The target was L-2-amino-thiazoline-4-carboxylic acid hydrolase from Desulfovibrionaceae.

Target sequence: MDFSDVTREVPLLARRMIEAQMLWQVYETTREADGREKALATVARAVETAAAEAGRAFAAMAPKGPCFEHFKTILAIWKHGGALTIEHVHDTDSVLTFSVTRCLYVEAYRAMGIPPELLPLLSCARDAPFAAAYHPALEFDRPCTIGEGAEACLFRFTWRD

Starting nanobody sequence, numbered sequentially along the chain: EVQLLESGGGEVQPGGSLRLSCAASGFTFSDYWMSWYRQAPGKQREWVSTILPEGVAYYAESVKGRFTISRDNAKNTLYLQMSSLRAEDTAVYYCAKHGTDPGEKPRKNSTYWGQGTLVTVKP

Co-folded model of the target and the binder:
């Protein structure tokens, strides 16, 4: 049996909510034992590692190897089921920018009661390690996020070659 | 080379106003998102506002309604009009350019920073 099929049918939003529940428990346990700063660092490291693995896995799915056109297909995955409301898209051969004006990931985490200090770690902190692990030519910049209290998440991807 | 030169900082009474400017050179200014950040003593640098090339602006909740970001693409200049200033707005304010040009060599840190300009709101 190919167990990877079991998880592919779970919508990404649902998977992130399930993961967030477990990471929240790890945070609380670590905070009680070792304090808030160490607990936040532990969750941040776990998310960074998982995001980098996902980035490498996404790169491996590219039929002709990782490239910007393949990377751009990530938007359909991230917004599946209306999870992201995206505006102001600019898409060229070497640059992709857009604004996320509504993020159901952050809304779901808030509805679950997840502490505010965890929100950017569980959602927003994934993006940079994901992009870095996808391909060294891919540059990511995001000046602000909804999870940190901004009106929008502003995404810039640049393919450097 | 990218250069960002902030000016307009100074001391002001609570409730007062200041206008910050950032003169930009070394890149096609009109192609890039431009931002203001600030760093209070002993605190991490925090995002204040970003403006897109076409003029759409976004703000941190703490400054929305009091600060206005704008740009003059013909003069390669970014502005921050600050009003209703409060003690918690005291910080060094930094101009930032997001992203490298597509032809540049890859960098892990693609944000370019100015030297900062100090804003002090008197107690």
């Amino acid at each position: 049996m190919d167990f990877s099929d079991v998880t592919r049918e779970v919508p990404l939003l649902a998977r992130r909510m399930i993961e967030a529940q477990m990471l929240w428990q790890v945070y609380e346990t670590t905070r009680e034992a070792d304090g808030r700063e160490k607990a936040l660092a532990t969750v941040a490291r776990a998310v960074e590692t998982a995001a980098a693995e996902a980035g490498r896995a996404f790169a491996a799915m590219a039929p002709k190897g990782p490239c910007f056109e393949h990377f751009k297909t990530i938007l359909a995955i991230w917004k599946h089921g209306g999870a992201l409301t995206i505006e102001h898209v600019h898409d060229t051969d070497s640059v992709l920018t857009f604004s996320v004006t509504r993020c159901l990931y952050v809304e779901a985490y808030r509805a679950m009661g997840i502490p505010p200090e965890l929100l950017p770690l569980l959602s927003c902190a994934r993006d940079a390690p994901f992009a870095a692990a996808y391909h060294p030519a891919l540059e990511f910049d995001r000046p602000c996020t909804i999870g940190e209290g901004a009106e929008a998440c502003l995404f810039r991807f640049t393919w450097r070659d | 080379e990218v250069q960002l030169l902030e000016s307009g900082g100074g001391e002001v009474q609570p409730g007062g106003s200041l206008r910050l400017s950032c003169a930009a050179s070394g890149f096609t200014f009109s192609d890039y998102w431009m931002s203001w950040y600030r760093q209070a003593p002993g605190k991490q640098r925090e995002w204040v506002s970003t403006i897109l090339p076409e003029g759409v602006a976004y703000y941190a909740e703490s400054v929305k309604g009091r600060f206005t970001i704008s740009r003059d693409n013909a003069k390669n200049t970014l502005y921050l009009q600050m009003s209703s200033l409060r003690a918690e707005d005291t910080a060094v304010y930094y101009c930032a350019k997001h992203g490298t040009d597509p032809g540049e060599k890859p960098r892990k840190n693609s944000t370019y920073w100015g030297q900062g300009t100090l804003v002090t709101v008197k107690p």

All structures and mutational effects were computed, and none was measured in an experiment.

## Design 1: Thr100 to Arg

Mutating Thr100 to Arg in the binder's CDR3 loop left predicted binding essentially unchanged. The threonine had hydrogen-bonded to target Glu139 and Arg160. Arginine lay against both and formed a salt bridge with Glu139, but it also brought a positive charge close to Arg160, so attraction and repulsion may have cancelled. The starting nanobody remained the parent sequence.

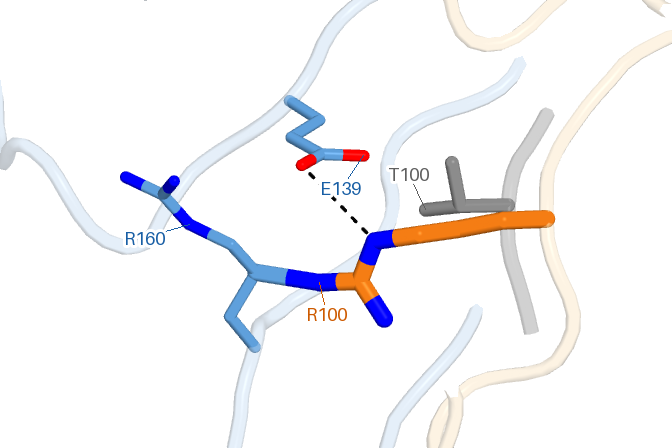
Thr100 to Arg, with the old side chain in gray, the new one in orange and target Glu139 and Arg160 in blue. These views use one predicted model apiece and draw its polar contacts as dashes; some don't hold up in repeat predictions, and the text doesn't count them.

## Design 2: Pro102 to Asp

The CDR3 mutation Pro102 to Asp was predicted to be tolerated, without benefit, and was not kept. The proline's contact with target Ser94 gave way to a salt bridge with target Arg160. Binder Val56 and Thr100 also gained contacts, while Gly99 lost its backbone hydrogen bond to target Asp141. Charge pairs can yield little net gain, because both partners must shed water.

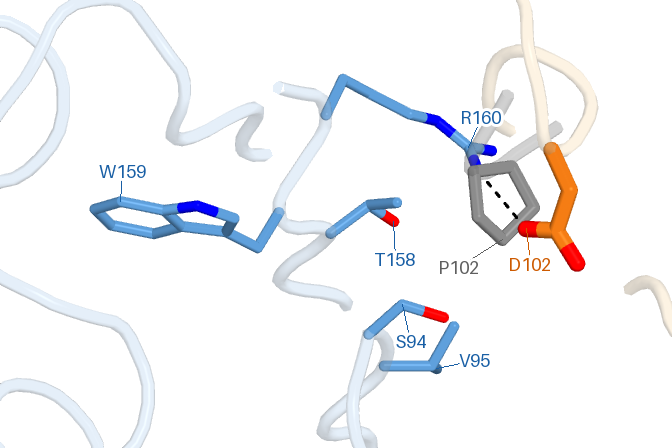
Pro102 to Asp, shown with target Ser94, Val95, Thr158, Trp159 and Arg160.

## Design 3: Thr100 to Tyr

With binder Thr100 mutated to Tyr, the modelled interaction got weaker, and the parent sequence was retained. The complex could not be modelled reliably, so the fate of the threonine's hydrogen bonds to target Glu139 and Arg160 was unknown, and no contacts were available to explain the result.

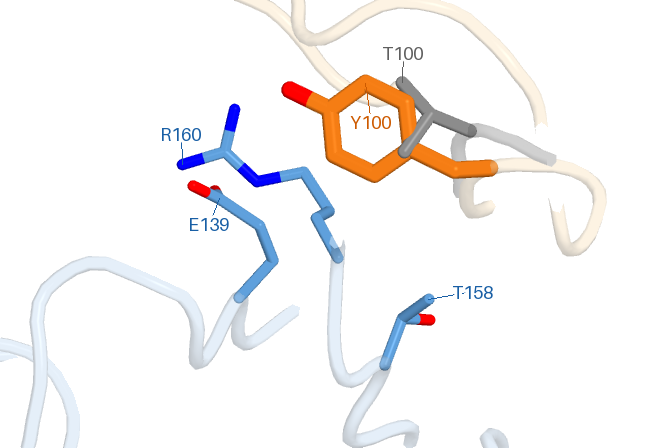
Thr100 to Tyr, shown with target Glu139, Thr158 and Arg160.

## Design 4: Pro106 to Asp

Changing Pro106 to Asp in CDR3 was predicted to be harmless but no better, and was not carried forward. The proline had rested against target Arg160, whereas the aspartate hardly reached it despite their opposite charges. Binder Arg107 instead came up against Arg160, bringing like charges together, and the backbones of binder Gly99 and Thr100 lost hydrogen bonds. New packing, including binder Val56 against target His88, may have offset these costs.

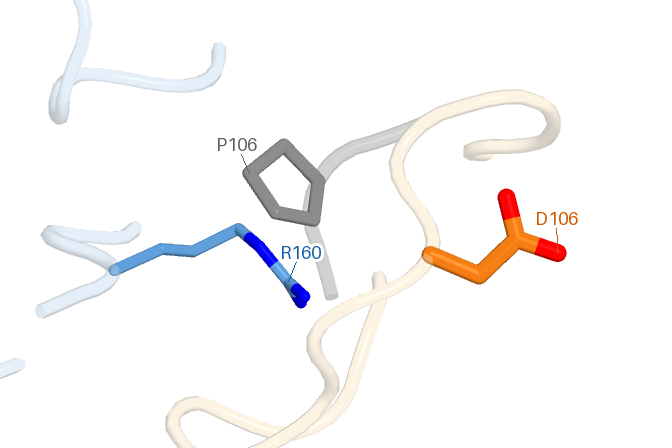
Pro106 to Asp beside target Arg160, with the old binder superimposed on the new pose.

## Design 5: Thr100 to Gly

Predicted binding was about the same after mutation of binder Thr100 to Gly, so the parent sequence stood. Glycine kept the backbone hydrogen bond to target Glu139 but gave up the side-chain bonds to Glu139 and Arg160. A new salt bridge from binder Glu104 to Arg160 may have compensated, and the threonine side chain appeared dispensable.

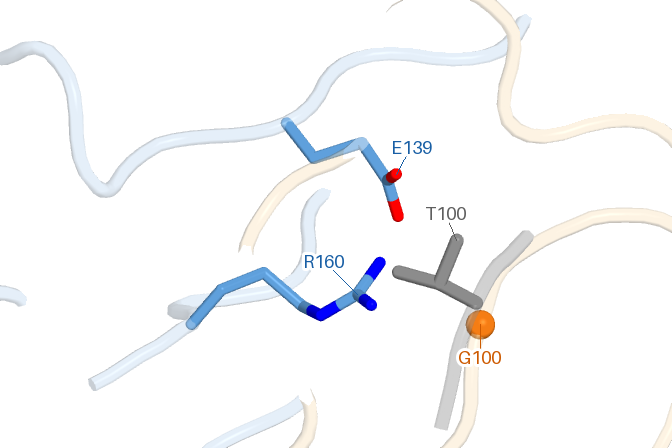
Thr100 to Gly, shown with target Glu139 and Arg160.

## Design 6: Thr100 to Ser

Mutating binder Thr100 to Ser improved predicted binding, and this design became the parent sequence. Serine hydrogen-bonded to target Glu139 through its hydroxyl and to target Arg160 through its backbone. Binder Asp101 gained a backbone hydrogen bond to Arg160, and Val56 met target His88. Keeping the hydroxyl while removing threonine's methyl branch may have let the loop settle more comfortably against the target.

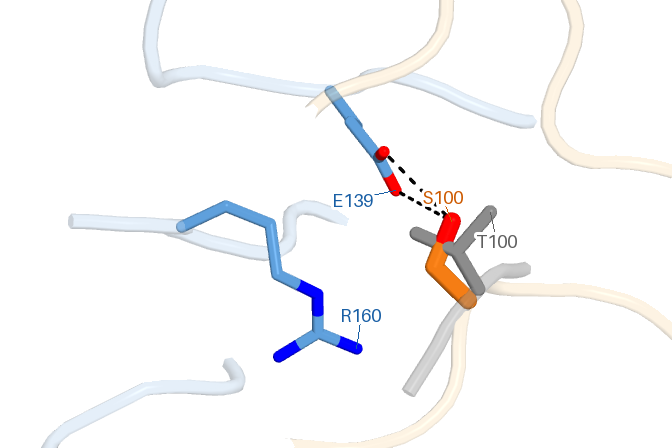
Thr100 to Ser, shown with target Glu139 and Arg160.

## Design 7: Pro106 to Ser

In the Ser100 background, binder Pro106 to Ser was predicted to be neutral and was not adopted. Packing against target Arg160 was replaced by a backbone hydrogen bond. The backbone of binder Glu104 also bonded to Arg160, but those of Ser100 and Asp101 let go of it. The loop seemed to have traded one way of holding this arginine for a comparable one.

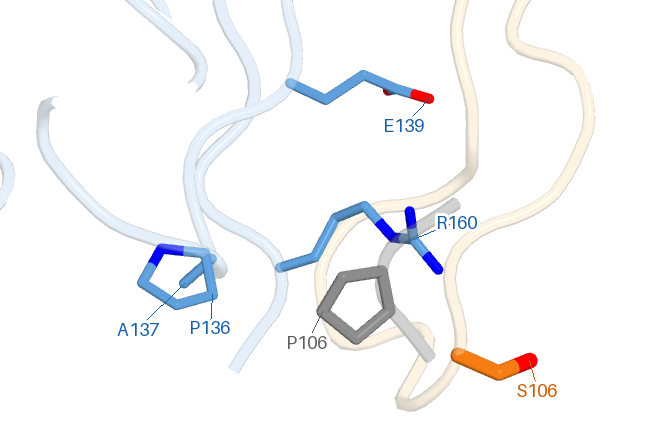
Pro106 to Ser, shown with target Pro136, Ala137, Glu139 and Arg160.

## Design 8: Asp101 to Asn

The CDR3 mutation Asp101 to Asn was predicted to be advantageous and joined Ser100 in the parent sequence. Both residues made the same backbone hydrogen bond to target Arg160. The gains lay nearby, where the binder's Ser100 side chain bonded to Arg160 and Pro106 reached target Pro136. Removing a negative charge may have suited a region where the target's arginine has acidic neighbours, including Glu139.

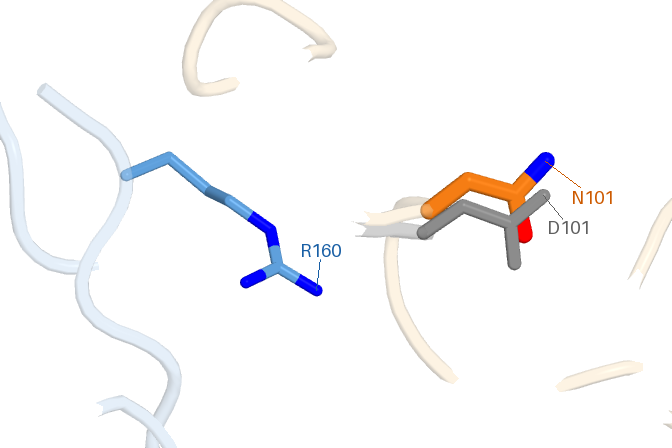
Asp101 to Asn, shown with target Arg160.

## Design 9: Leu52 to Asp

Mutation of Leu52 to Asp in the binder's CDR2 greatly reduced predicted binding and was discarded. Leucine had leaned on target His88, while aspartate found no stable partner. Binder Trp47 lost contact with target Pro143, and Arg107 lost its backbone bond to target Glu139, although binder Tyr37 gained a bond to the Pro143 backbone. The likely cost was the exchange of hydrophobic packing for an unpaired charge.

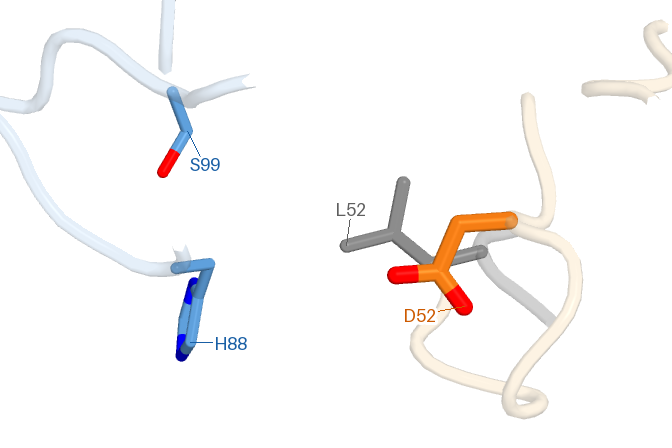
Leu52 to Asp, shown with target His88 and Ser99.

## Design 10: Ser110 to His

The design carrying Ser110 to His in CDR3 was expected to be a weaker binder and was set aside. Serine had only grazed target Glu139, Phe140 and Asp141. Histidine pressed against Glu139 and hydrogen-bonded to the Phe140 backbone, but binder Ser100 lost its side-chain bond to target Arg160. The larger residue may have made its own contacts at the expense of the loop's overall fit.

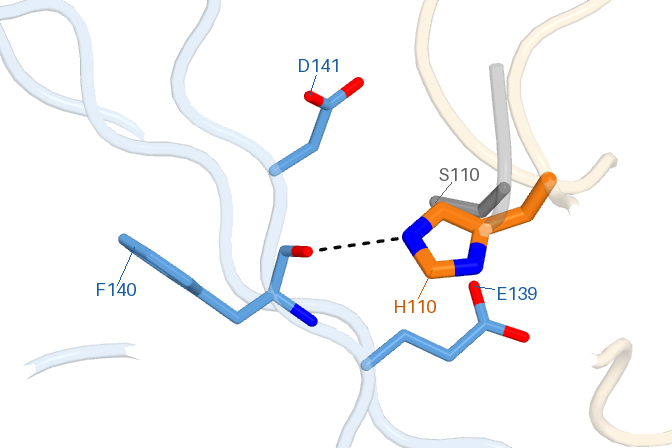
Ser110 to His, shown with target Glu139, Phe140 and Asp141.

## Design 11: Ser110 to Pro

With binder Ser110 mutated to Pro, the modelled interaction got stronger, and the mutation entered the parent sequence alongside Ser100 and Asn101. Where serine had made only glancing contact, proline sat against target Glu139 and Asp141, and no contacts were lost elsewhere. Its compact ring probably filled the space without displacing its neighbours, and its restricted backbone may have steadied CDR3.

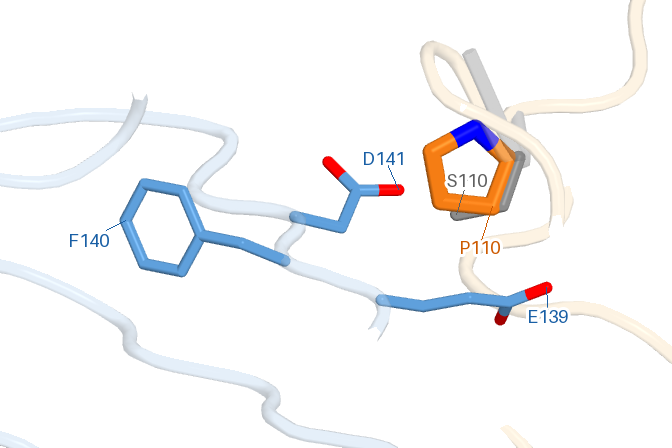
Ser110 to Pro, shown with target Glu139, Phe140 and Asp141.

## Design 12: Tyr58 to Thr

The CDR2 mutation Tyr58 to Thr was predicted to be highly damaging and was not kept. Tyrosine had hydrogen-bonded to target Ser99 while covering Ala152 and Leu154, whereas threonine only bonded to the backbone of target Glu151. Binder Leu52 and Val56 also parted from target His88, and Tyr32 from target Arg156. New contacts by binder Tyr37 and Trp47 did not compensate, suggesting that the aromatic ring helped to seat the wider interface.

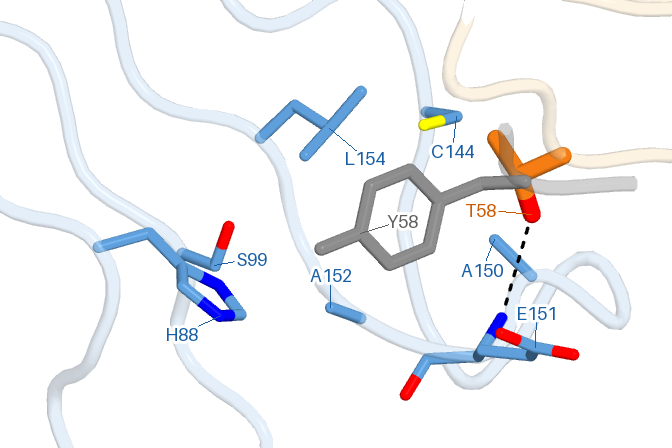
Tyr58 to Thr, shown with target residues including His88, Ser99, Glu151, Ala152 and Leu154.

## Design 13: Ser100 to Tyr

Mutating binder Ser100 to Tyr sharply reduced predicted binding, and serine was retained. It had linked target Glu139 and Arg160 through both side-chain and backbone hydrogen bonds. As in design 3, tyrosine gave no dependable model of the complex. Since the long but flexible arginine had been tolerated earlier, the difficulty may have been the rigid, bulky ring, though no contacts could confirm this.

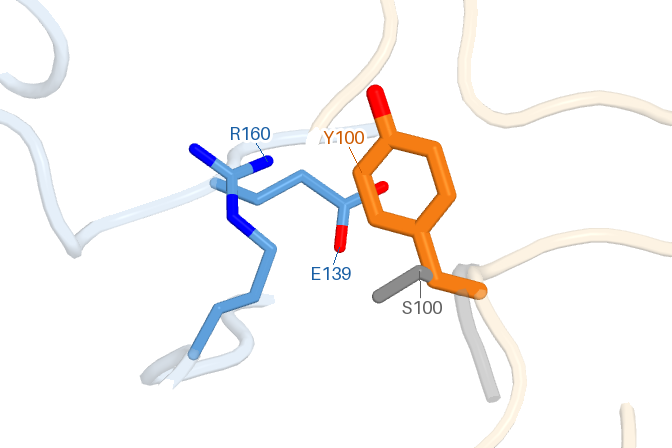
Ser100 to Tyr, shown with target Glu139 and Arg160.

## Design 14: Asn101 to Asp

Returning binder Asn101 to Asp was predicted to be harmful, so asparagine stayed. The backbone hydrogen bond to target Arg160 dwindled to a marginal contact, and binder His98 lost its backbone bond to target Arg156. This agreed with design 8, now with Pro110 present: the neutral amide was preferred, and aspartate formed no salt bridge with the nearby arginine.

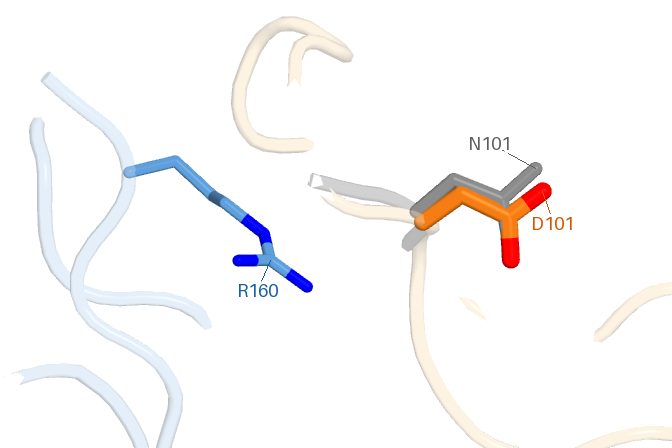
Asn101 to Asp, shown with target Arg160.

## Design 15: Tyr58 to Asn

The design with Tyr58 to Asn in CDR2 was expected to be a much weaker binder and was rejected. Asparagine still touched target Leu154 but lost the contact with Ala152 and the hydrogen bond to Ser99. Binder Leu52 and Val56 again separated from target His88. Like threonine, this small polar residue apparently lacked the reach and flat surface of tyrosine.

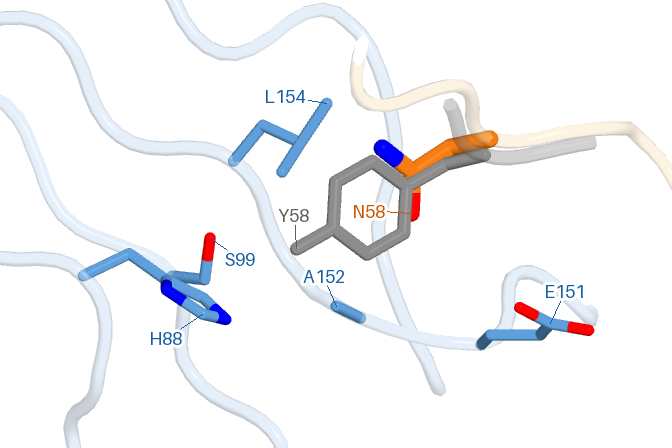
Tyr58 to Asn, shown with target His88, Ser99, Glu151, Ala152 and Leu154.

## Final design and target preferences

Design 11 was the best overall, combining Thr100 to Ser, Asp101 to Asn and Ser110 to Pro. Its predicted binding was greatly improved over that of the starting nanobody, and its interface was modelled with moderate confidence.

Final sequence: EVQLLESGGGEVQPGGSLRLSCAASGFTFSDYWMSWYRQAPGKQREWVSTILPEGVAYYAESVKGRFTISRDNAKNTLYLQMSSLRAEDTAVYYCAKHGSNPGEKPRKNPTYWGQGTLVTVKP

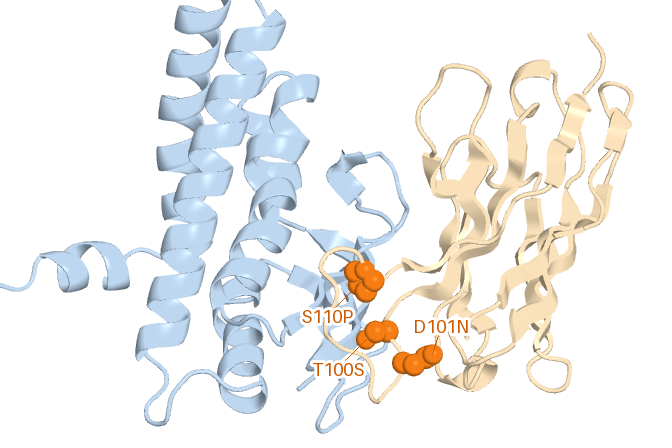
The final complex, with the target in pale blue, the binder in pale orange and the side chains that differ from the start as orange spheres.

The predictions favored a binder with aromatic and hydrophobic side chains in CDR2: tyrosine at position 58 to span target Ser99, Ala152 and Leu154, and leucine at 52 against target His88. Other contacts were present but never tested by mutation. Binder Trp33 covered target Thr97, Pro143 and Leu154 through Arg156, and binder Trp47 covered target Pro143, Cys144 and Ala150. Binder Lys64 paired with target Glu151, while His98 and Thr111 hydrogen-bonded to target Asp141.

In CDR3, the predictions favored compact, uncharged residues facing target Glu139, Asp141 and Arg160: a small hydroxyl side chain at 100, a neutral amide at 101 and proline at 110. They disfavored tyrosine at 100, histidine at 110, aspartate at 52 or 101, and small polar replacements for Tyr58. Charges added at 100, 102 or 106 brought no predicted gain, even when they formed a salt bridge.